# Designing a minibinder against a DUF3617 protein

The target is a DUF3617 domain-containing protein from Comamonadaceae.

Target sequence: MPKASPLLSCLLLCSASAFAQTQAPGLWAVQSKMGGNPEMDKAMAEMQKQMASMPPAQRKQMEAMMGKNGMSVAPGGGFSLKVCITPEMAARAELPSQTEGSCTNTITSRSASTLKMKYVCTNPPSSGEGTYTFNGDKAYTMKMVMQSVRNGKPESMTIDGQGQWLAADCGAVKPIQMPAAPAK

Starting binder: MTLLEGIVKAYEIYVETGSADKAIDFLEEAAENGELEVDDDVDIDEILDSIVFMRSDYIRFLQMIQQ

Computed backbone of the complex, before any changes:
């Protein structure tokens, strides 16, 4: 008597997670550069001037205060932020909320090395679309175009961002706080 | 305080409370009270919004890749 073979059903399950990506837990550096925003350029130049004009002892104290929360100033301008991701956060679908403004996030495309997305927020009105490009679980780059309305005027800007894993130990940088309420 | 000091303190409020609104309120109150050394035409909320965006964008990214 021939035994029935279940070979056909096993082959269909092997590829279900081919596009799932993970990011290593620990300390990450994230930074971005904004384009198309002369008001931001002006404000960043003012902050750089204030830092450069500080006496050395005061600058060192400022840098220590910034570093306490994982913030530093990049040499070309702008900020670099260190963020701490726990193993539990890296494994979860739930993260701190970004619910101010009633936003909806949608993945529009996913491949082995890229994720494309868009968002729409209603209060205040804003929207954007972006592409994340991964290099393993310890680095990514991001490009985004954003539209919003400020003082009744439409505004547009571009963002070129990057993230890089630094270490498993977050040191003095506290983990990102998890939200008490569900994300919108 | 200098603009940079204000931004750093506002970011600390954001990190500790999880609320960008509270951090913005701090900056706006400091500016209204004349406590922030910045020209009137500098948009202080835009700076903080960009910093908050960097952190919240990374969190959003983690949520999306877990799906």

Every structure and outcome here comes from computation, and none has been measured at the bench.

## Helix 1 and helix 3

Binder Val8, in helix 1, rests against target Met65 and Met66. Is the V8I variant a tighter or a looser binder than the starting design?

Prediction: Neither. Isoleucine also reaches target Met62 and Met71, but the extra contact brings no clear benefit. The starting design remains the current lead.

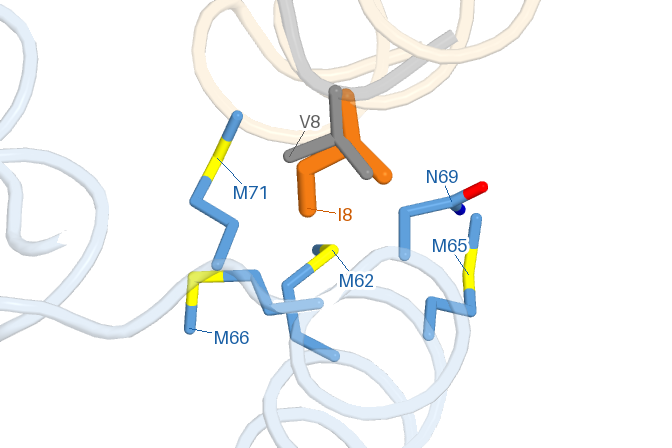
V8I beside target Met62, Met65, Met66 and Met71, with the old side chain gray, the new one orange and target residues blue. In every panel, a dashed line is a polar contact in that particular model; the text follows the consensus of the predictions, so the two can differ.

Binder Glu46, in helix 3, hydrogen-bonds to target Asn37, touches Met40 and forms a salt bridge with Arg150, close to the negative Glu155. Does binding rise when E46M is combined with V8W, which replaces the valine beside target Met65 and Met66?

Prediction: Yes, it rises, and this variant becomes the current lead. Trp8 keeps both methionine contacts and hydrogen-bonds to the backbone of target Met65. Met46 lies against target Glu39, Met40, Arg150 and Met157. Added packing and relief of charge repulsion may both help, but this variant cannot divide the credit.

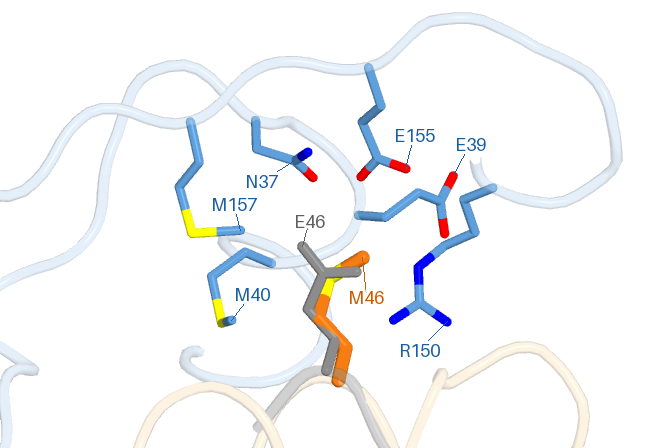
E46M among target Asn37, Glu39, Met40, Arg150, Glu155 and Met157.

Farther along helix 3, binder Arg60 touches and hydrogen-bonds to target Asn105. Should we prioritize R60E when choosing binders to make?

Prediction: No, modelled binding falls. Glutamate hydrogen-bonds to both Asn105 and Gln98 of the target, so missing hydrogen bonds are no explanation. The site may prefer arginine's length or positive charge.

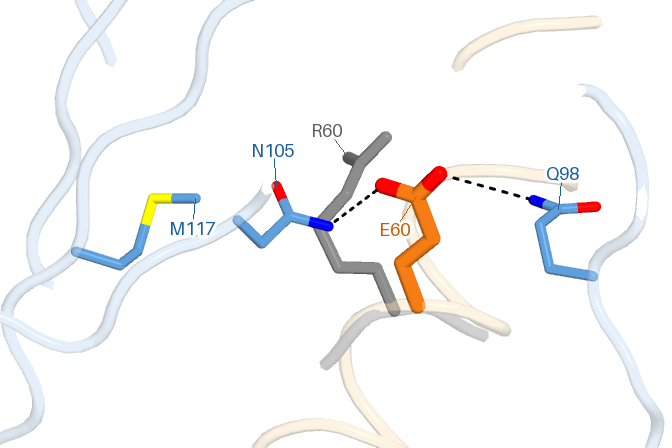
R60E with target Gln98, Asn105 and Met117.

## The connecting loop and the helices

Binder Asp39, in the loop before helix 3, sits near the like charge of target Glu46. With D39Y, would the binder hold on more firmly than the current lead?

Prediction: No, less firmly. Tyrosine removes that charge and hydrogen-bonds to target Gln50, but binder Leu3 and Glu37 lose their backbone hydrogen bonds to the same glutamine. The new contact may disrupt a better arrangement.

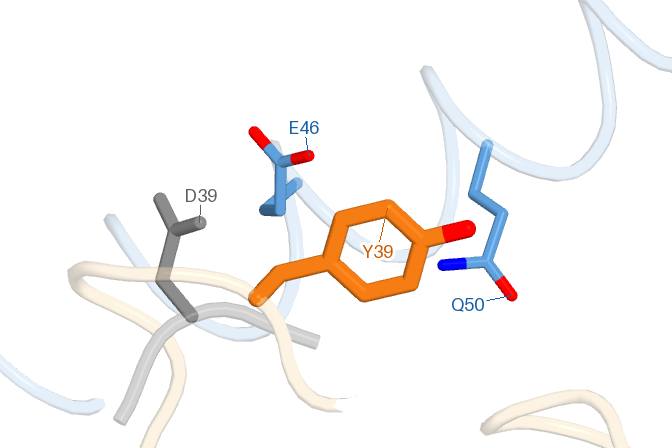
D39Y near target Glu46 and Gln50.

Binder Phe53, in helix 3, nestles among target Tyr119, Met144, Met146 and Ile159. How does affinity change with F53Y?

Prediction: Computed affinity falls. Tyrosine only grazes target Met146 and loses the other contacts. Its hydroxyl may be hard to accommodate at the tip of a rigid ring in this largely nonpolar patch.

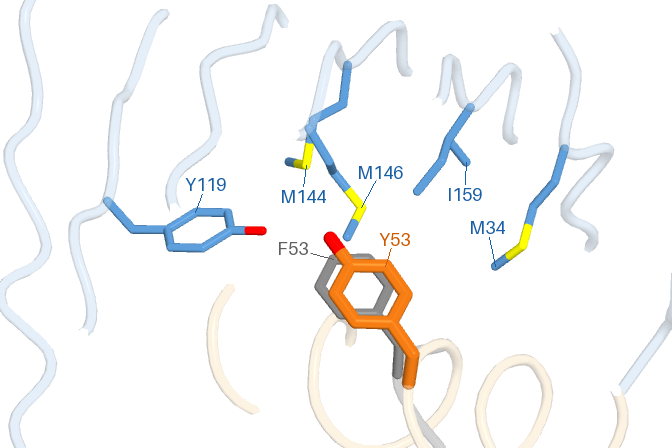
F53Y with target Tyr119, Met144, Met146 and Ile159.

In helix 1, binder Leu4 contacts target Met47, Met51 and Met66, while binder Glu12 just brushes target Asn69. Do L4I and E12A together bring stronger binding?

Prediction: No, it roughly matches the current lead, and neither mutation is kept. Ile4 retains those methionines and adds target Met62, while Ala12 stays marginal. Swapping similar hydrophobic residues and trimming a peripheral one probably changes little, although opposing effects could cancel.

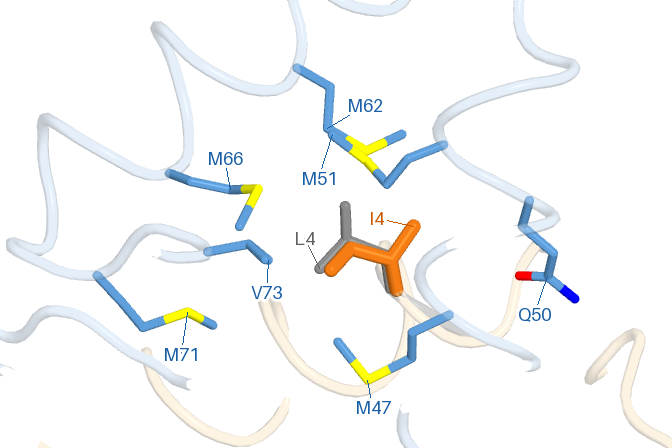
L4I among target Met47, Met51, Met62 and Met66.

Binder Met46 lies against target Glu39, Met40, Arg150 and Met157. Is the M46E variant, which restores glutamate while keeping Trp8, tighter or looser than the current lead?

Prediction: Looser. Glutamate regains its hydrogen bond to target Asn37 and salt bridge with Arg150, but again sits near Glu155. This reversal isolates a contribution from Met46, probably because it packs without repulsion or the cost of stripping water from a charge.

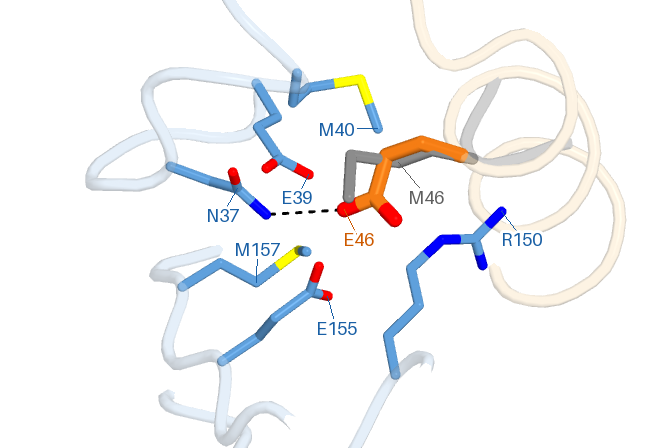
M46E with target Asn37, Met40, Arg150, Glu155 and Met157.

Late in helix 3, binder Gln63 makes only glancing contact with target Pro96 and Ser97. Does binding rise after Q63L?

Prediction: No, it falls. Leucine settles against target Arg92 and Leu95, while binder Ile65 loses contact with target Gln21. These changes do not clearly explain the decline.

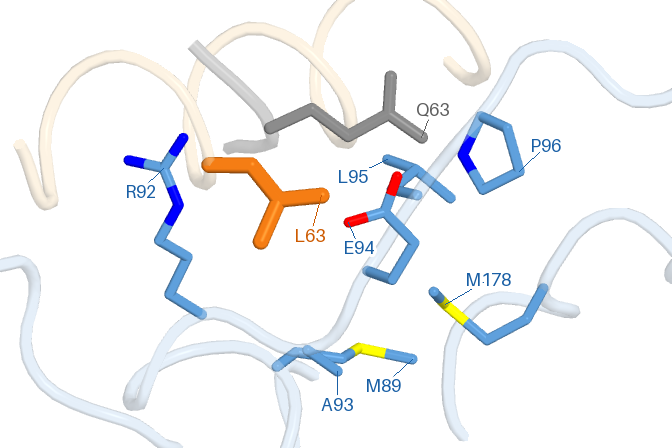
Q63L near target Arg92, Leu95 and Pro96.

Back in the loop, binder Val42 leans on Lys42 and Ala43 of a target helix. Does V42Y deserve priority?

Prediction: No, binding is expected to fall. Tyrosine keeps both contacts and adds target Glu46, but distant binder Leu62 and Ile65 lose target Gln23 and Gln21, respectively. The bulky ring may shift how the binder sits.

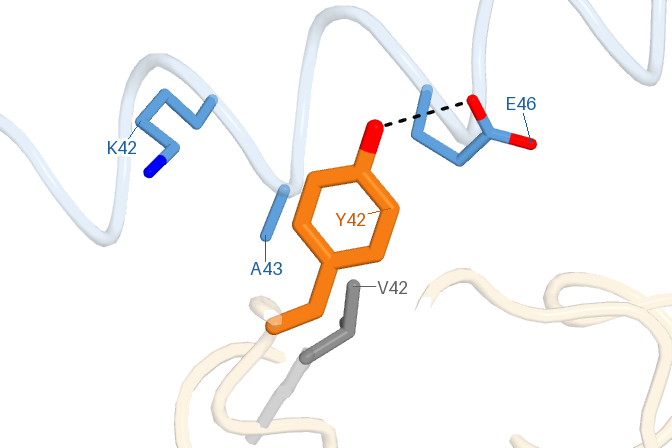
V42Y against target Lys42, Ala43 and Glu46.

Binder Leu3, at the start of helix 1, touches target Glu46 and Met47, and its backbone hydrogen-bonds to Gln50. Would L3F give a firmer hold?

Prediction: Yes, a firmer one, and L3F joins V8W and E46M in the current lead. Phenylalanine preserves those interactions and reaches target Ala43, while binder Leu4 gains a backbone hydrogen bond to target Gln50. The ring plausibly covers more of this target helix and seats the neighboring backbone better.

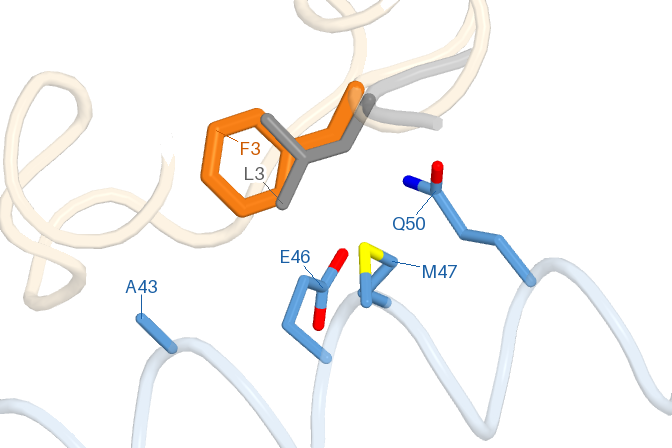
L3F against target Ala43, Glu46, Met47 and Gln50.

## Along helix 3

Binder Met46 now touches target Glu39, Met40, Ala43 and Arg150, and binder Leu62 touches target Gln23 and Leu95. What happens to affinity with M46N and L62F together?

Prediction: Computed affinity falls sharply. Asn46 retains only target Met40, whereas Phe62 adds target Ile85, Met89 and Ala90. Lost packing at position 46 would fit the earlier reversal, but crowding by the new ring could also contribute.

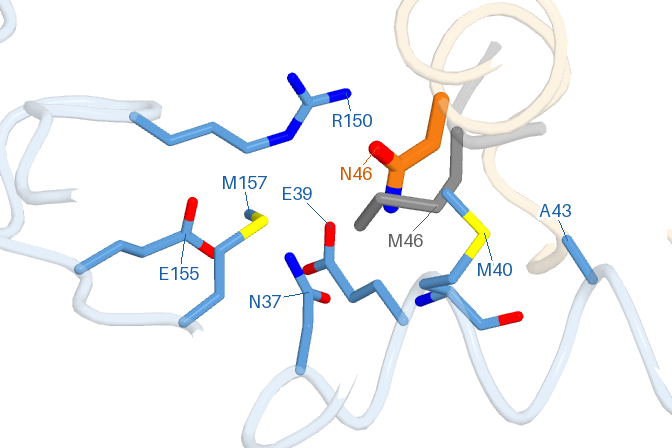
M46N with target Glu39, Met40, Ala43 and Arg150.

Binder Phe53 still sits among target Tyr119, Met144, Met146 and Ile159. Does F53K produce stronger binding than the current lead?

Prediction: No, binding is about the same, and Phe53 stays. Lysine touches target Met146 and hydrogen-bonds to Tyr119. Binder Ser56 gains a hydrogen bond to target Glu100, while binder Asp57 loses its bond to target Tyr132. Flexible lysine may offset lost packing with a polar contact that rigid tyrosine fails to make.

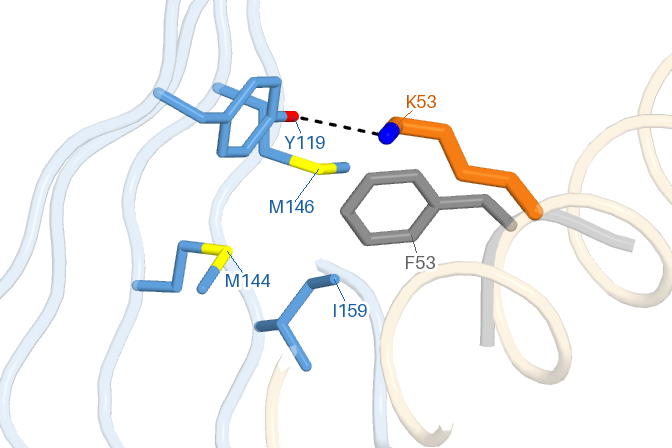
F53K with target Tyr119, Met144, Met146 and Ile159.

Binder Arg55 lies against target Leu81 and Ile176. Is the R55H variant tighter or looser?

Prediction: Neither, so the current lead stands. Histidine scarcely reaches either residue, which suggests that this packing contributes little.

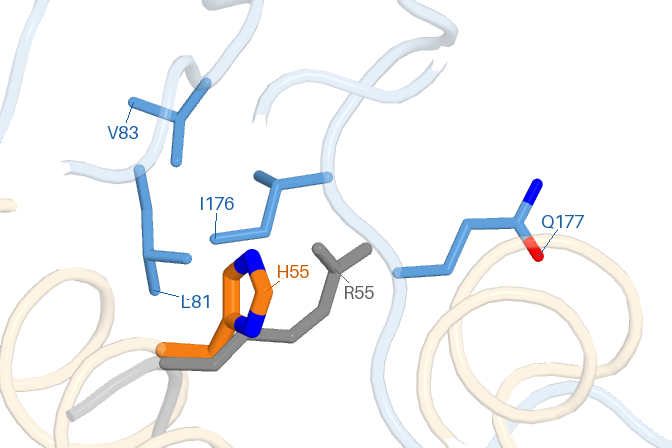
R55H near target Leu81 and Ile176.

Next door, binder Met54 rests on target strand residues Gln31, Ser32, Phe79 and Leu81. Does binding rise after M54K?

Prediction: No, it falls steeply. Lysine keeps only target Ser32 and Leu81, and binder Phe3 and Leu4 lose their backbone hydrogen bonds to target Gln50. Burying a charge beside hydrophobic residues is probably costly enough to disturb the wider interface.

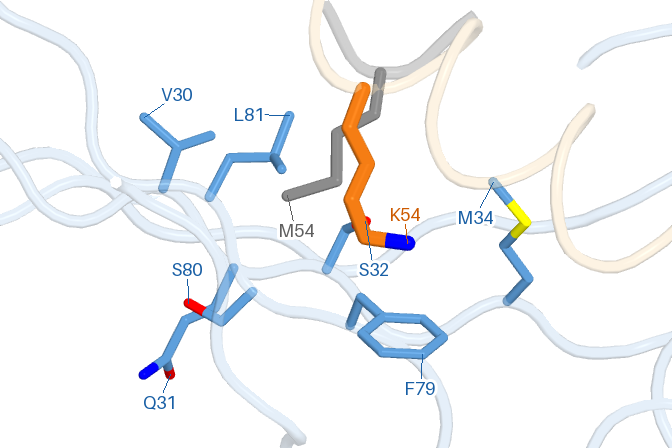
M54K with target Gln31, Ser32, Phe79 and Leu81.

Binder Gln66 hydrogen-bonds to the backbone of target Met89. It also touches target Arg92 and bonds to it through its own backbone. Should we prioritize Q66L?

Prediction: No, modelled binding falls. Leucine keeps the Arg92 interactions and contacts target Met89 and Leu95, but its side chain cannot hydrogen-bond. Binder Ile65 also loses its backbone bond to target Arg110. The added packing apparently fails to repay these losses.

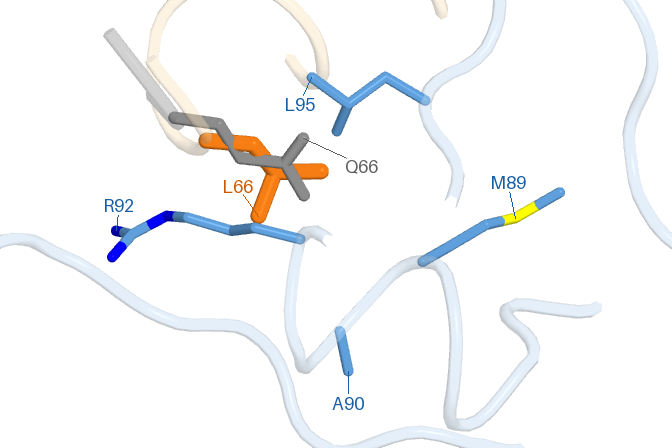
Q66L beside target Met89, Arg92 and Leu95.

## The whole interface

The best design carries L3F, V8W and E46M. It is predicted to bind far better than the starting design, with a confidently modelled interface.

Final binder: MTFLEGIWKAYEIYVETGSADKAIDFLEEAAENGELEVDDDVDIDMILDSIVFMRSDYIRFLQMIQQ

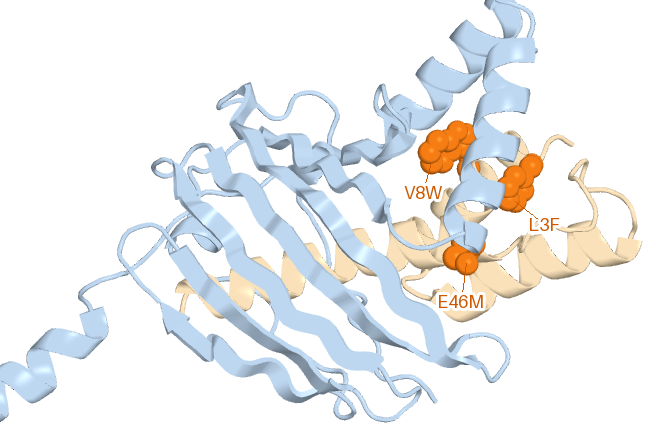
The final complex, with the target pale blue, the binder pale orange and the side chains changed by L3F, V8W and E46M as orange spheres.

What does this target want? The predictions favor hydrophobic side chains against its methionine-rich helices: phenylalanine at binder position 3 and methionine at 46, even at the price of a salt bridge. Trp8 fits this picture, though its own contribution is never isolated. Against the target's strands, they strongly favor methionine over lysine at binder position 54, while 53 accepts phenylalanine or lysine but fares worse with tyrosine.

Around that core, the predictions favor keeping binder Arg60, Gln63 and Gln66, along with the backbone hydrogen bonds to target Gln50. Binder positions 4, 12 and 55 appear tolerant of the mutations tried. The changes to avoid are tyrosine at loop positions 39 and 42, a charge at 54, charge reversal at 60, leucine at 63 or 66, and the combination of M46N with L62F.